Engineer: The target is a general secretion pathway GspH domain-containing protein from Planctomycetaceae, possibly just one domain of it: MLTITIIGILSAVAMPRFSTAIEAQRVKAAAKRIKADLELASRYARSNNLTETITFNTGDHSYSFSSYKDINHQSEVYTIWLNDTPYETTIQTLTMDGNSIAFNAYGIPDRGLTITVINGSLTKTITLEEVTGRVVIQD

The starting binder is a nanobody: QVQLVESGGGLVQAGGSLRLSCAASGSTISTNVMGWYRQAPGKQRELVAAISSRGYTNYADSVKGRFTLSRDNAKNTVYLQMNSLKPEDTAVYYCNVNANVQYWGQGTQVTVSS

Predicted complex (target, then binder):
């Protein structure tokens, strides 16, 4: 009785940890993608002497660039669907003025933002600091 | 429309100080990022400092610790205090408002003699 109960408890604890680890990897990958893309927008705007705008769609769990093209589809702008493979993550909250952020030709953002993404019960929060453009991933 | 009025430029000896000001006028610009850029002869225009309406700042590495940008939101005016000036700071300084489009002032000459 006691031995079977101990094995059952250990199995129950281990199974949720494996599921949680997968969720954590997906959320972490999504957060890293968002951070990289916010930084990419700043660099692309500066390098190409243009304004680059990222527009978020919280309903589609996506964001797109205004000028930077999709590597695999050169006629289309770069777009990330966070709820698609490999991220399978959704936007829980987006706090910003409006739904877009523009980086000028010097890489300076016109506003800040905070975005929280979620998979299962696990979240990651990404903050872009206004004016500096510093991007930080938080828990 | 946004109009920018710049003042405070001039000639100063190395090690000296100048204070630039830029007043922006126009509807609904109190929340826009404002700043200063400069262009030396034969060089591309570069960021000097930018400030948000909430007081967040971004300084070029070359001016950190020597220049201080501040903002009076009631007047939509930014002030650039330039201390410990070097000949390398010689340039035309442009005020900027970062909005849907970029608004630029006429520029004010800063000349730092050695």
């Amino acid at each position: 009785m006691l031995t079977i109960t101990i094995i059952g408890i250990l199995s129950a604890v281990a199974m949720p940890r494996f599921s949680t680890a997968i969720e954590a990897q997906r959320v972490k990958a999504a957060a890293k993608r968002i951070k990289a893309d916010l930084e990419l927008a700043s660099r692309y705007a500066r390098s190409n002497n243009l304004t680059e705008t990222i527009t978020f769609n919280t309903g589609d769990h996506s964001y797109s660039f205004s000028s930077y093209k999709d590597i695999n589809h050169q006629s289309e702008v770069y777009t990330i669907w966070l709820n698609d493979t490999p991220y399978e993550t959704t936007i829980q909250t987006l706090t910003m003025d409006g739904n877009s952020i523009a980086f000028n030709a010097y890489g300076i953002p016109d506003r800040g933002l905070t975005i929280t993404v979620i998979n299962g019960s696990l979240t990651k929060t990404i903050t872009l600091e206004e004016v500096t453009g510093r991007v930080v991933i938080q828990d | 429309q946004v109009q920018l009025v710049e003042s405070g430029g001039g000639l100063v000896q190395a090690g000296g100080s100048l204070r630039l000001s830029c007043a922006a006028s126009g509807s609904t610009i109190s929340t826009n990022v404002m700043g200063w850029y400069r262009q030396a002869p034969g060089k591309q225009r570069e960021l000097v400092a930018a400030i948000s309406s909430r007081g967040y700042t971004n300084y070029a590495d070359s001016v950190k610790g020597r220049f201080t940008l501040s903002r009076d939101n009631a007047k939509n005016t930014v002030y650039l205090q330039m201390n410990s000036l070097k000949p390398e700071d010689t340039a035309v300084y442009y005020c900027n408002v970062n909005a849907n489009v970029q608004y630029w002032g006429q520029g004010t000459q800063v000349t730092v003699s050695s």

Where does it sit?

Analyst: On strands and loops toward the target's C-terminus. Numbering is sequential along each chain, not by an antibody scheme. In the binder's CDR2, Ser52, Arg54, Tyr56 and Asn58 cover the target's Glu129 to Thr132, while Val33 in CDR1 rests against target Val131. Framework residues Tyr37 and Trp104 meet target Tyr106, and Gln102 in CDR3 hydrogen-bonds to target Asn104. All structures and outcomes here are computed, and none has been checked by experiment.

Engineer: The starting design is the current lead, and substitutions are always in the binder. What does Ile51→Arg in CDR2 do?

Analyst: Predicted binding is much weaker. Ile51 only grazes target Val131, and the variant has no reliable pose. This position usually faces a nanobody's core, so a long, charged side chain may disturb the loop's support.

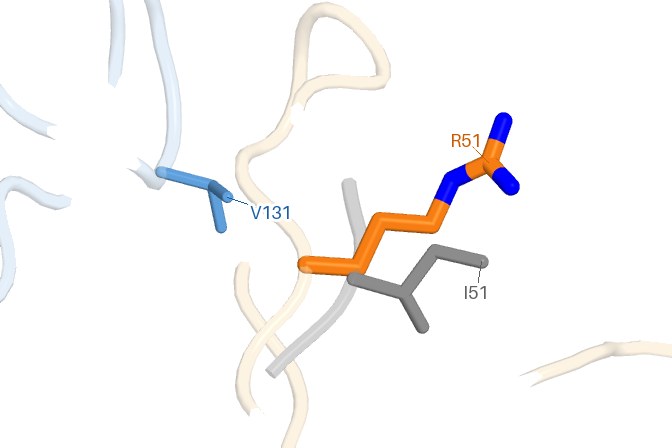
Ile51→Arg is laid onto the earlier pose near target Val131, with the old side chain gray, the new one orange and target residues blue. Dashes in these pictures mark polar contacts in a single prediction; the description keeps to bonds found in a majority of the models.

Engineer: And Thr57→Tyr, further along that loop?

Analyst: It is expected to hurt. Thr57 lies at the fringe of target Val131 and Thr132, and with tyrosine the binder cannot be placed confidently. The ring may be too bulky, though such light contacts leave the cause uncertain.

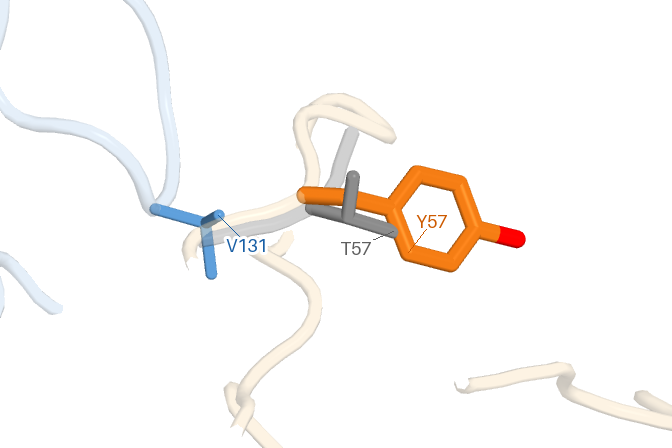
Thr57→Tyr is laid onto the earlier pose beside target Val131.

Engineer: How does Asn98→Asp in CDR3 fare?

Analyst: It scores far below the current lead. Asn98 brushes the target's Asn104, Ile108, Pro109 and Asp110, while the aspartate variant finds no convincing pose. The size hardly changes, so the likely trouble is a negative charge close to target Asp110.

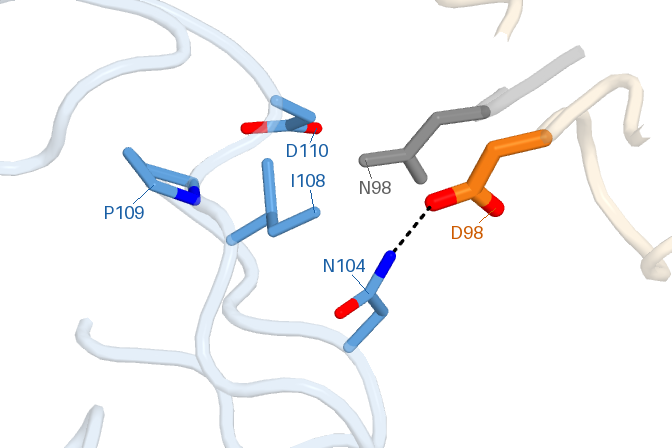
Asn98→Asp is shown with target Asn104, Ile108, Pro109 and Asp110.

Engineer: What about Arg54→Tyr in CDR2?

Analyst: That is a much poorer predicted binder. Arg54 forms a salt bridge with target Glu130, and the variant's placement is uncertain. Tyrosine gives up the positive charge and brings a rigid ring, and either could contribute.

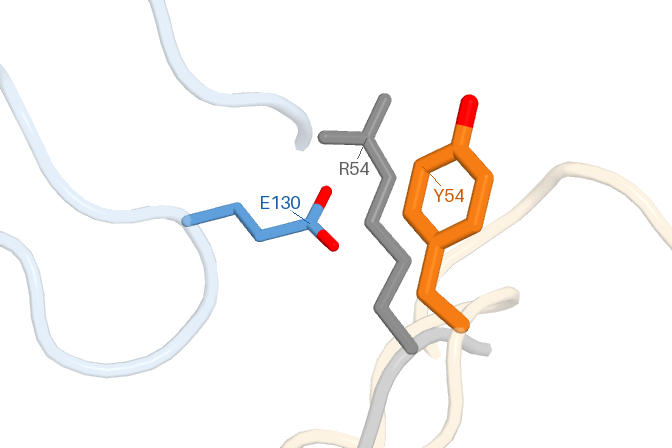
Arg54→Tyr is shown with target Glu130.

Engineer: Does Ser52→His change things?

Analyst: It is predicted to be very harmful. Ser52 hydrogen-bonds to target Glu130 and fits against both it and Val131. Histidine can form hydrogen bonds too, but no dependable pose emerges, which suggests the space suits a small hydroxyl better than a ring.

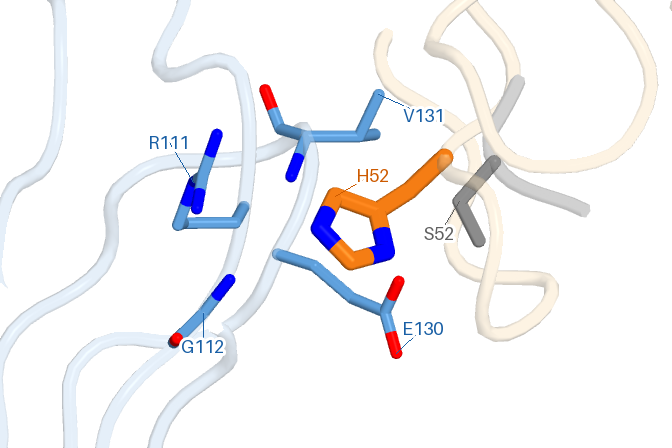
Ser52→His is laid onto the earlier pose among target Arg111, Gly112, Glu130 and Val131.

Engineer: The next round combines Val33→Leu, Ser52→Asn and Tyr56→Gln. What happens?

Analyst: Predicted binding is far weaker. The round alters Val33's contact with target Val131, Ser52's hydrogen bond to target Glu130, and Tyr56's cover over target Glu129 and Glu130. No trustworthy pose remains. Crowding at 33 and 52 or the lost ring at 56 could each be responsible.

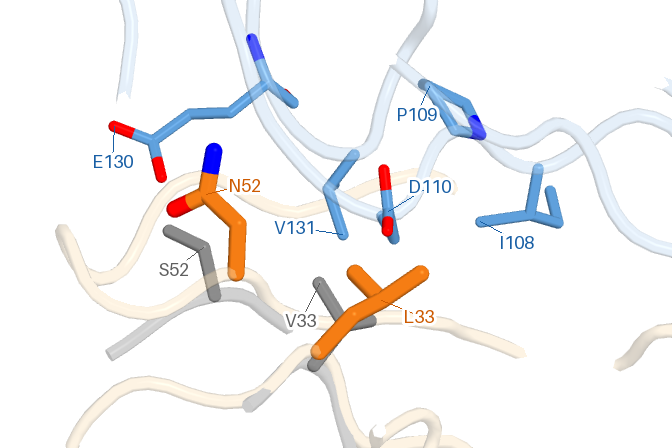
Val33→Leu and Ser52→Asn are laid onto the earlier pose near target Asp110, Glu130 and Val131.

Engineer: And Ser52→Leu with Tyr56→Thr and Asn58→Asp?

Analyst: Together they score far below the current lead, with no settled pose. Leucine cannot make Ser52's hydrogen bond, and threonine offers less surface than Tyr56. Asn58 hydrogen-bonds to the backbone of target Val131, and aspartate puts negative charge there, near the target's two glutamates. No single substitution can be blamed.

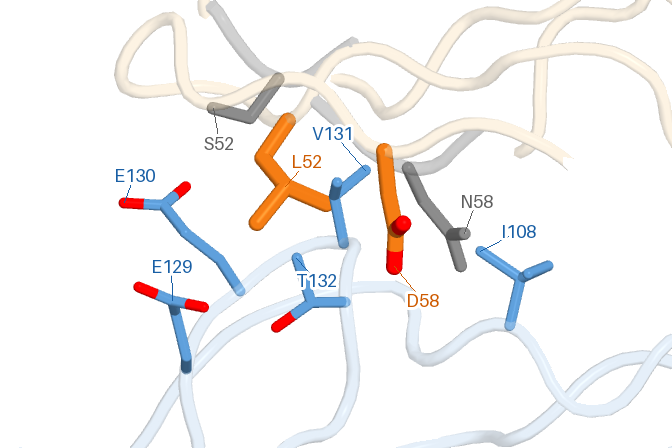
Asn58→Asp and Ser52→Leu are laid onto the earlier pose near target Glu129, Glu130, Val131 and Thr132.

Engineer: What does Asn58→Gly do alone?

Analyst: It is a poorer predicted binder, so the starting design remains the current lead. Besides its hydrogen bond, Asn58 leans against target Val131 and Thr132, and the glycine variant has no clear placement. Losing those contacts may matter in this design, as may glycine's extra backbone flexibility.

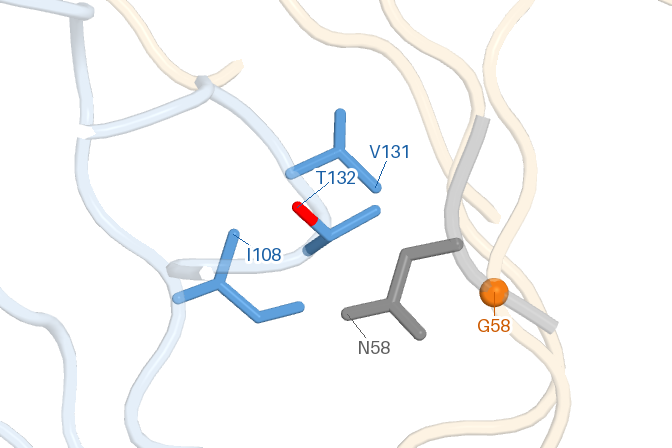
Asn58→Gly is shown with target Ile108, Val131 and Thr132.

Engineer: How about Arg54→Met, Asn58→Ser and Asn98→Phe together?

Analyst: Predicted binding is much stronger, and this becomes the current lead with all three carried forward. Met54 stays against target Glu130 without the salt bridge, and Ser58 only skims target Val131. Where Asn98 made glancing contact, Phe98 nestles against the target's Thr51, Ala102, Phe103, Asn104, Pro109 and Asp110. The binder's Asn100 also gains a backbone hydrogen bond to target Asp110.

A ring filling a partly nonpolar hollow is a plausible source of the gain, but this round does not isolate it. It does show that neither the salt bridge nor Asn58 is indispensable in this combination.

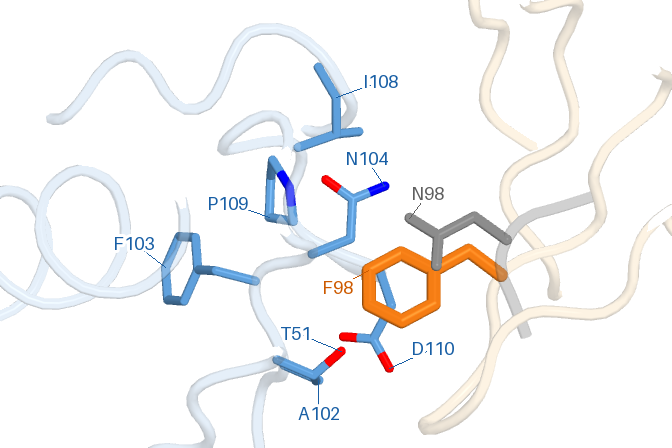
Asn98→Phe is shown among target Thr51, Ala102, Phe103, Asn104, Ile108, Pro109 and Asp110.

Engineer: What follows from Met54→Arg on that design?

Analyst: It is predicted to be helpful, and the variant takes over as the current lead. Arginine keeps methionine's contact with target Glu130 and restores the salt bridge, so charge pairing probably adds to the fit. This implies that the previous gain comes from position 58, position 98 or both, despite the methionine.

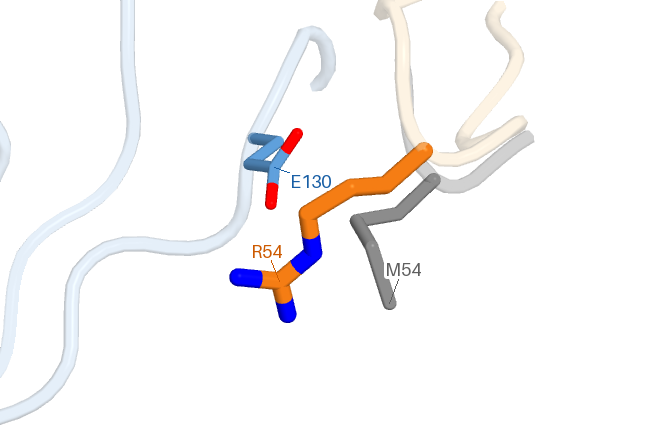
Met54→Arg is shown with target Glu130.

Engineer: Now Ala50→Met, Ile51→Leu and Thr57→Ile, all in CDR2?

Analyst: The set is expected to hurt badly. All three original residues lightly touch target Val131, with Thr57 also reaching Thr132, and the variant cannot be positioned reliably. Added bulk at 50 or 57 might crowd the site, or leucine might shift the loop. The contacts don't distinguish these possibilities.

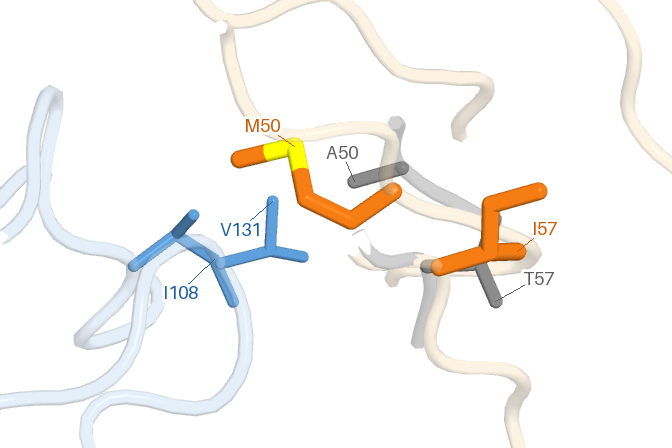
Ala50→Met and Thr57→Ile are laid onto the earlier pose near target Ile108 and Val131.

Engineer: And Thr57→Ser by itself?

Analyst: It is predicted to be harmless, scoring about level with the current lead, which keeps Thr57. Serine makes the same faint contacts with target Val131 and Thr132. It retains the hydroxyl, and threonine's methyl group apparently contributes little.

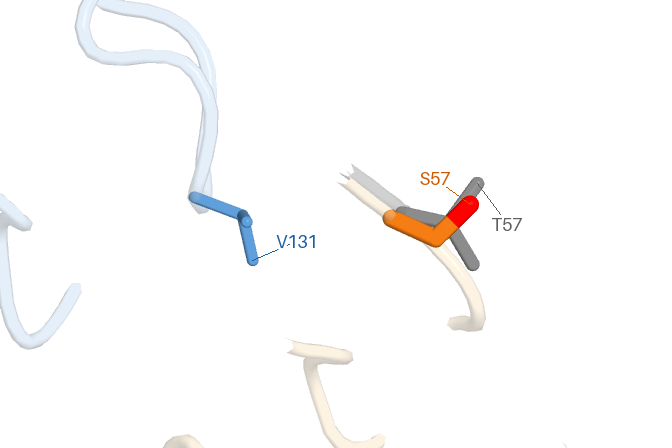
Thr57→Ser is shown beside target Val131.

Engineer: What does Ala99→Trp in CDR3 bring?

Analyst: It gives a better predicted binder and is carried forward in the current lead. Ala99 just reaches target Asp110, whereas Trp99 lies against target Asp97 and Arg111. The broad indole probably adds contact surface, and aromatic faces often pair well with arginine.

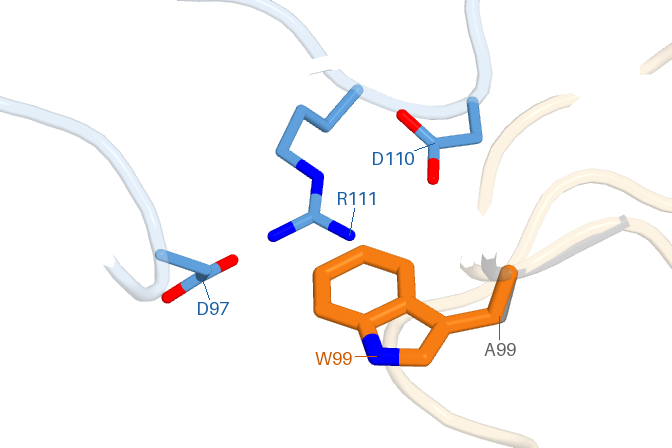
Ala99→Trp is shown with target Asp97, Asp110 and Arg111.

Engineer: How does Phe98→Glu compare?

Analyst: It scores far below the current lead. Phe98 sits in the hollow around target Ala102, Phe103 and Pro109, and with glutamate there is no credible pose. Removing the ring and placing a negative charge near target Asp110 both seem unfavorable, consistent with the earlier aspartate.

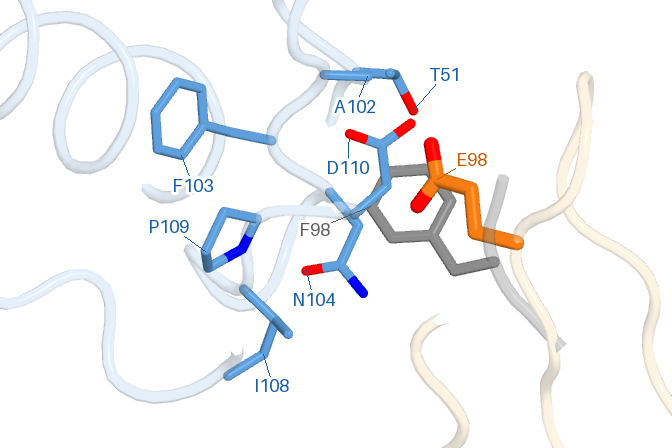
Phe98→Glu is laid onto the earlier pose near target Ala102, Phe103, Pro109 and Asp110.

Engineer: And Arg54→Lys?

Analyst: Predicted binding is essentially unchanged, and Arg54 stays. Lysine keeps both the contact and the salt bridge with target Glu130. A positive charge on a flexible chain seems to matter more than arginine's particular shape.

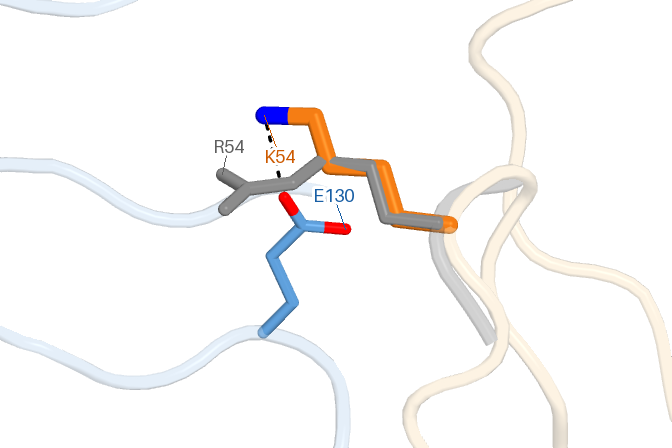
Arg54→Lys is shown with target Glu130.

Engineer: What about Phe98→Tyr?

Analyst: It is a far poorer predicted binder. Only a hydroxyl is added to the ring lying against target Ala102, Phe103 and Pro109, yet the pose becomes unreliable. The hollow may lack room for that group, or a hydrogen-bonding partner for it.

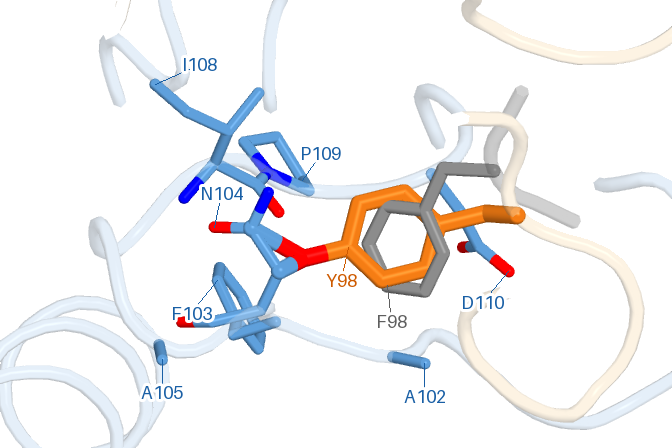
Phe98→Tyr is shown near target Ala102, Phe103, Asn104, Pro109 and Asp110.

Engineer: And Ser52→Arg, Ser58→Lys and Phe98→Tyr in one round?

Analyst: The combination is predicted to be very harmful, with no well-defined pose. Long, positive side chains replace Ser52, which hydrogen-bonds to target Glu130, and Ser58, at the edge of target Val131. Tyr98 alone already causes a large predicted loss, so we learn only that the other two do not rescue it.

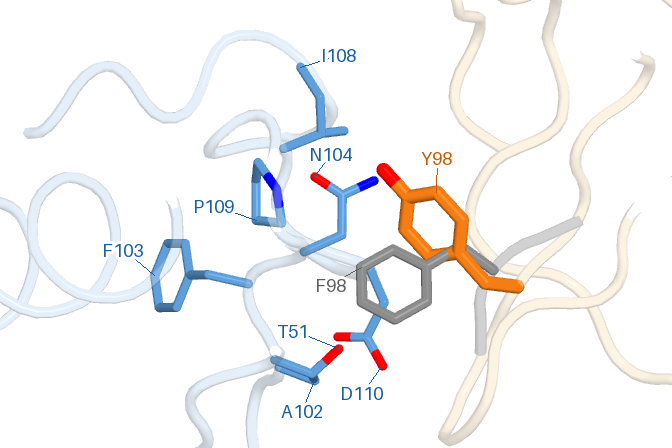
Phe98→Tyr is laid onto the earlier pose near target Thr51, Ala102, Phe103, Pro109 and Asp110.

Engineer: Which design comes out best overall?

Analyst: The one carrying Asn58→Ser, Asn98→Phe and Ala99→Trp, with Arg54 as in the start. It is a much better predicted binder than the starting design, and its interface is modelled with confidence.

Its sequence is: QVQLVESGGGLVQAGGSLRLSCAASGSTISTNVMGWYRQAPGKQRELVAAISSRGYTSYADSVKGRFTLSRDNAKNTVYLQMNSLKPEDTAVYYCNVFWNVQYWGQGTQVTVSS

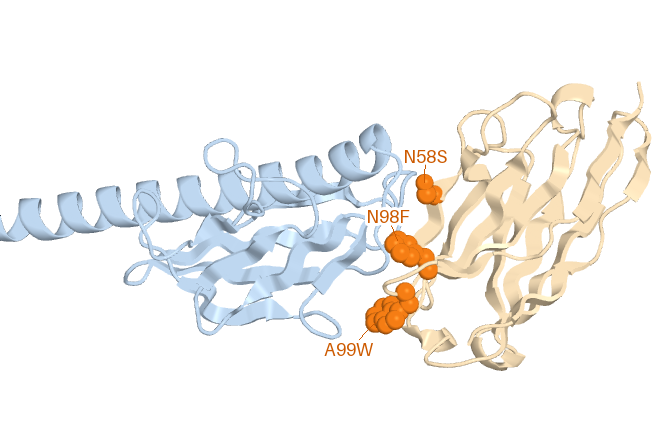
The whole final complex is shown with the target pale blue, the binder pale orange and the side chains that differ from the start as orange spheres.

Engineer: So what does this target want from a binder?

Analyst: In CDR3, the predictions favor phenylalanine at 98, in the hollow by target Ala102, Phe103 and Pro109, and tryptophan at 99, against target Asp97 and Arg111. In CDR2, they favor arginine or lysine at 54 to pair with target Glu130. The small Ser52 hydrogen-bonds to the same glutamate, with Tyr56 alongside, and threonine or serine suits 57.

Other binder residues complete the modelled interface, though none is varied alone. Val33 meets target Asp110 and Val131, Asn100 hydrogen-bonds to target Asp110 and Arg111, and Tyr37 and Gln102 hydrogen-bond to target Asn104. Tyr37, Arg45 and Trp104 surround target Tyr106, and Leu47 contacts target Ile108.

The predictions argue against acids or tyrosine at 98, arginine at 51, tyrosine at 54 and glycine at 58. They also disfavor larger side chains at 52 and 57, although some of that evidence comes from combined substitutions.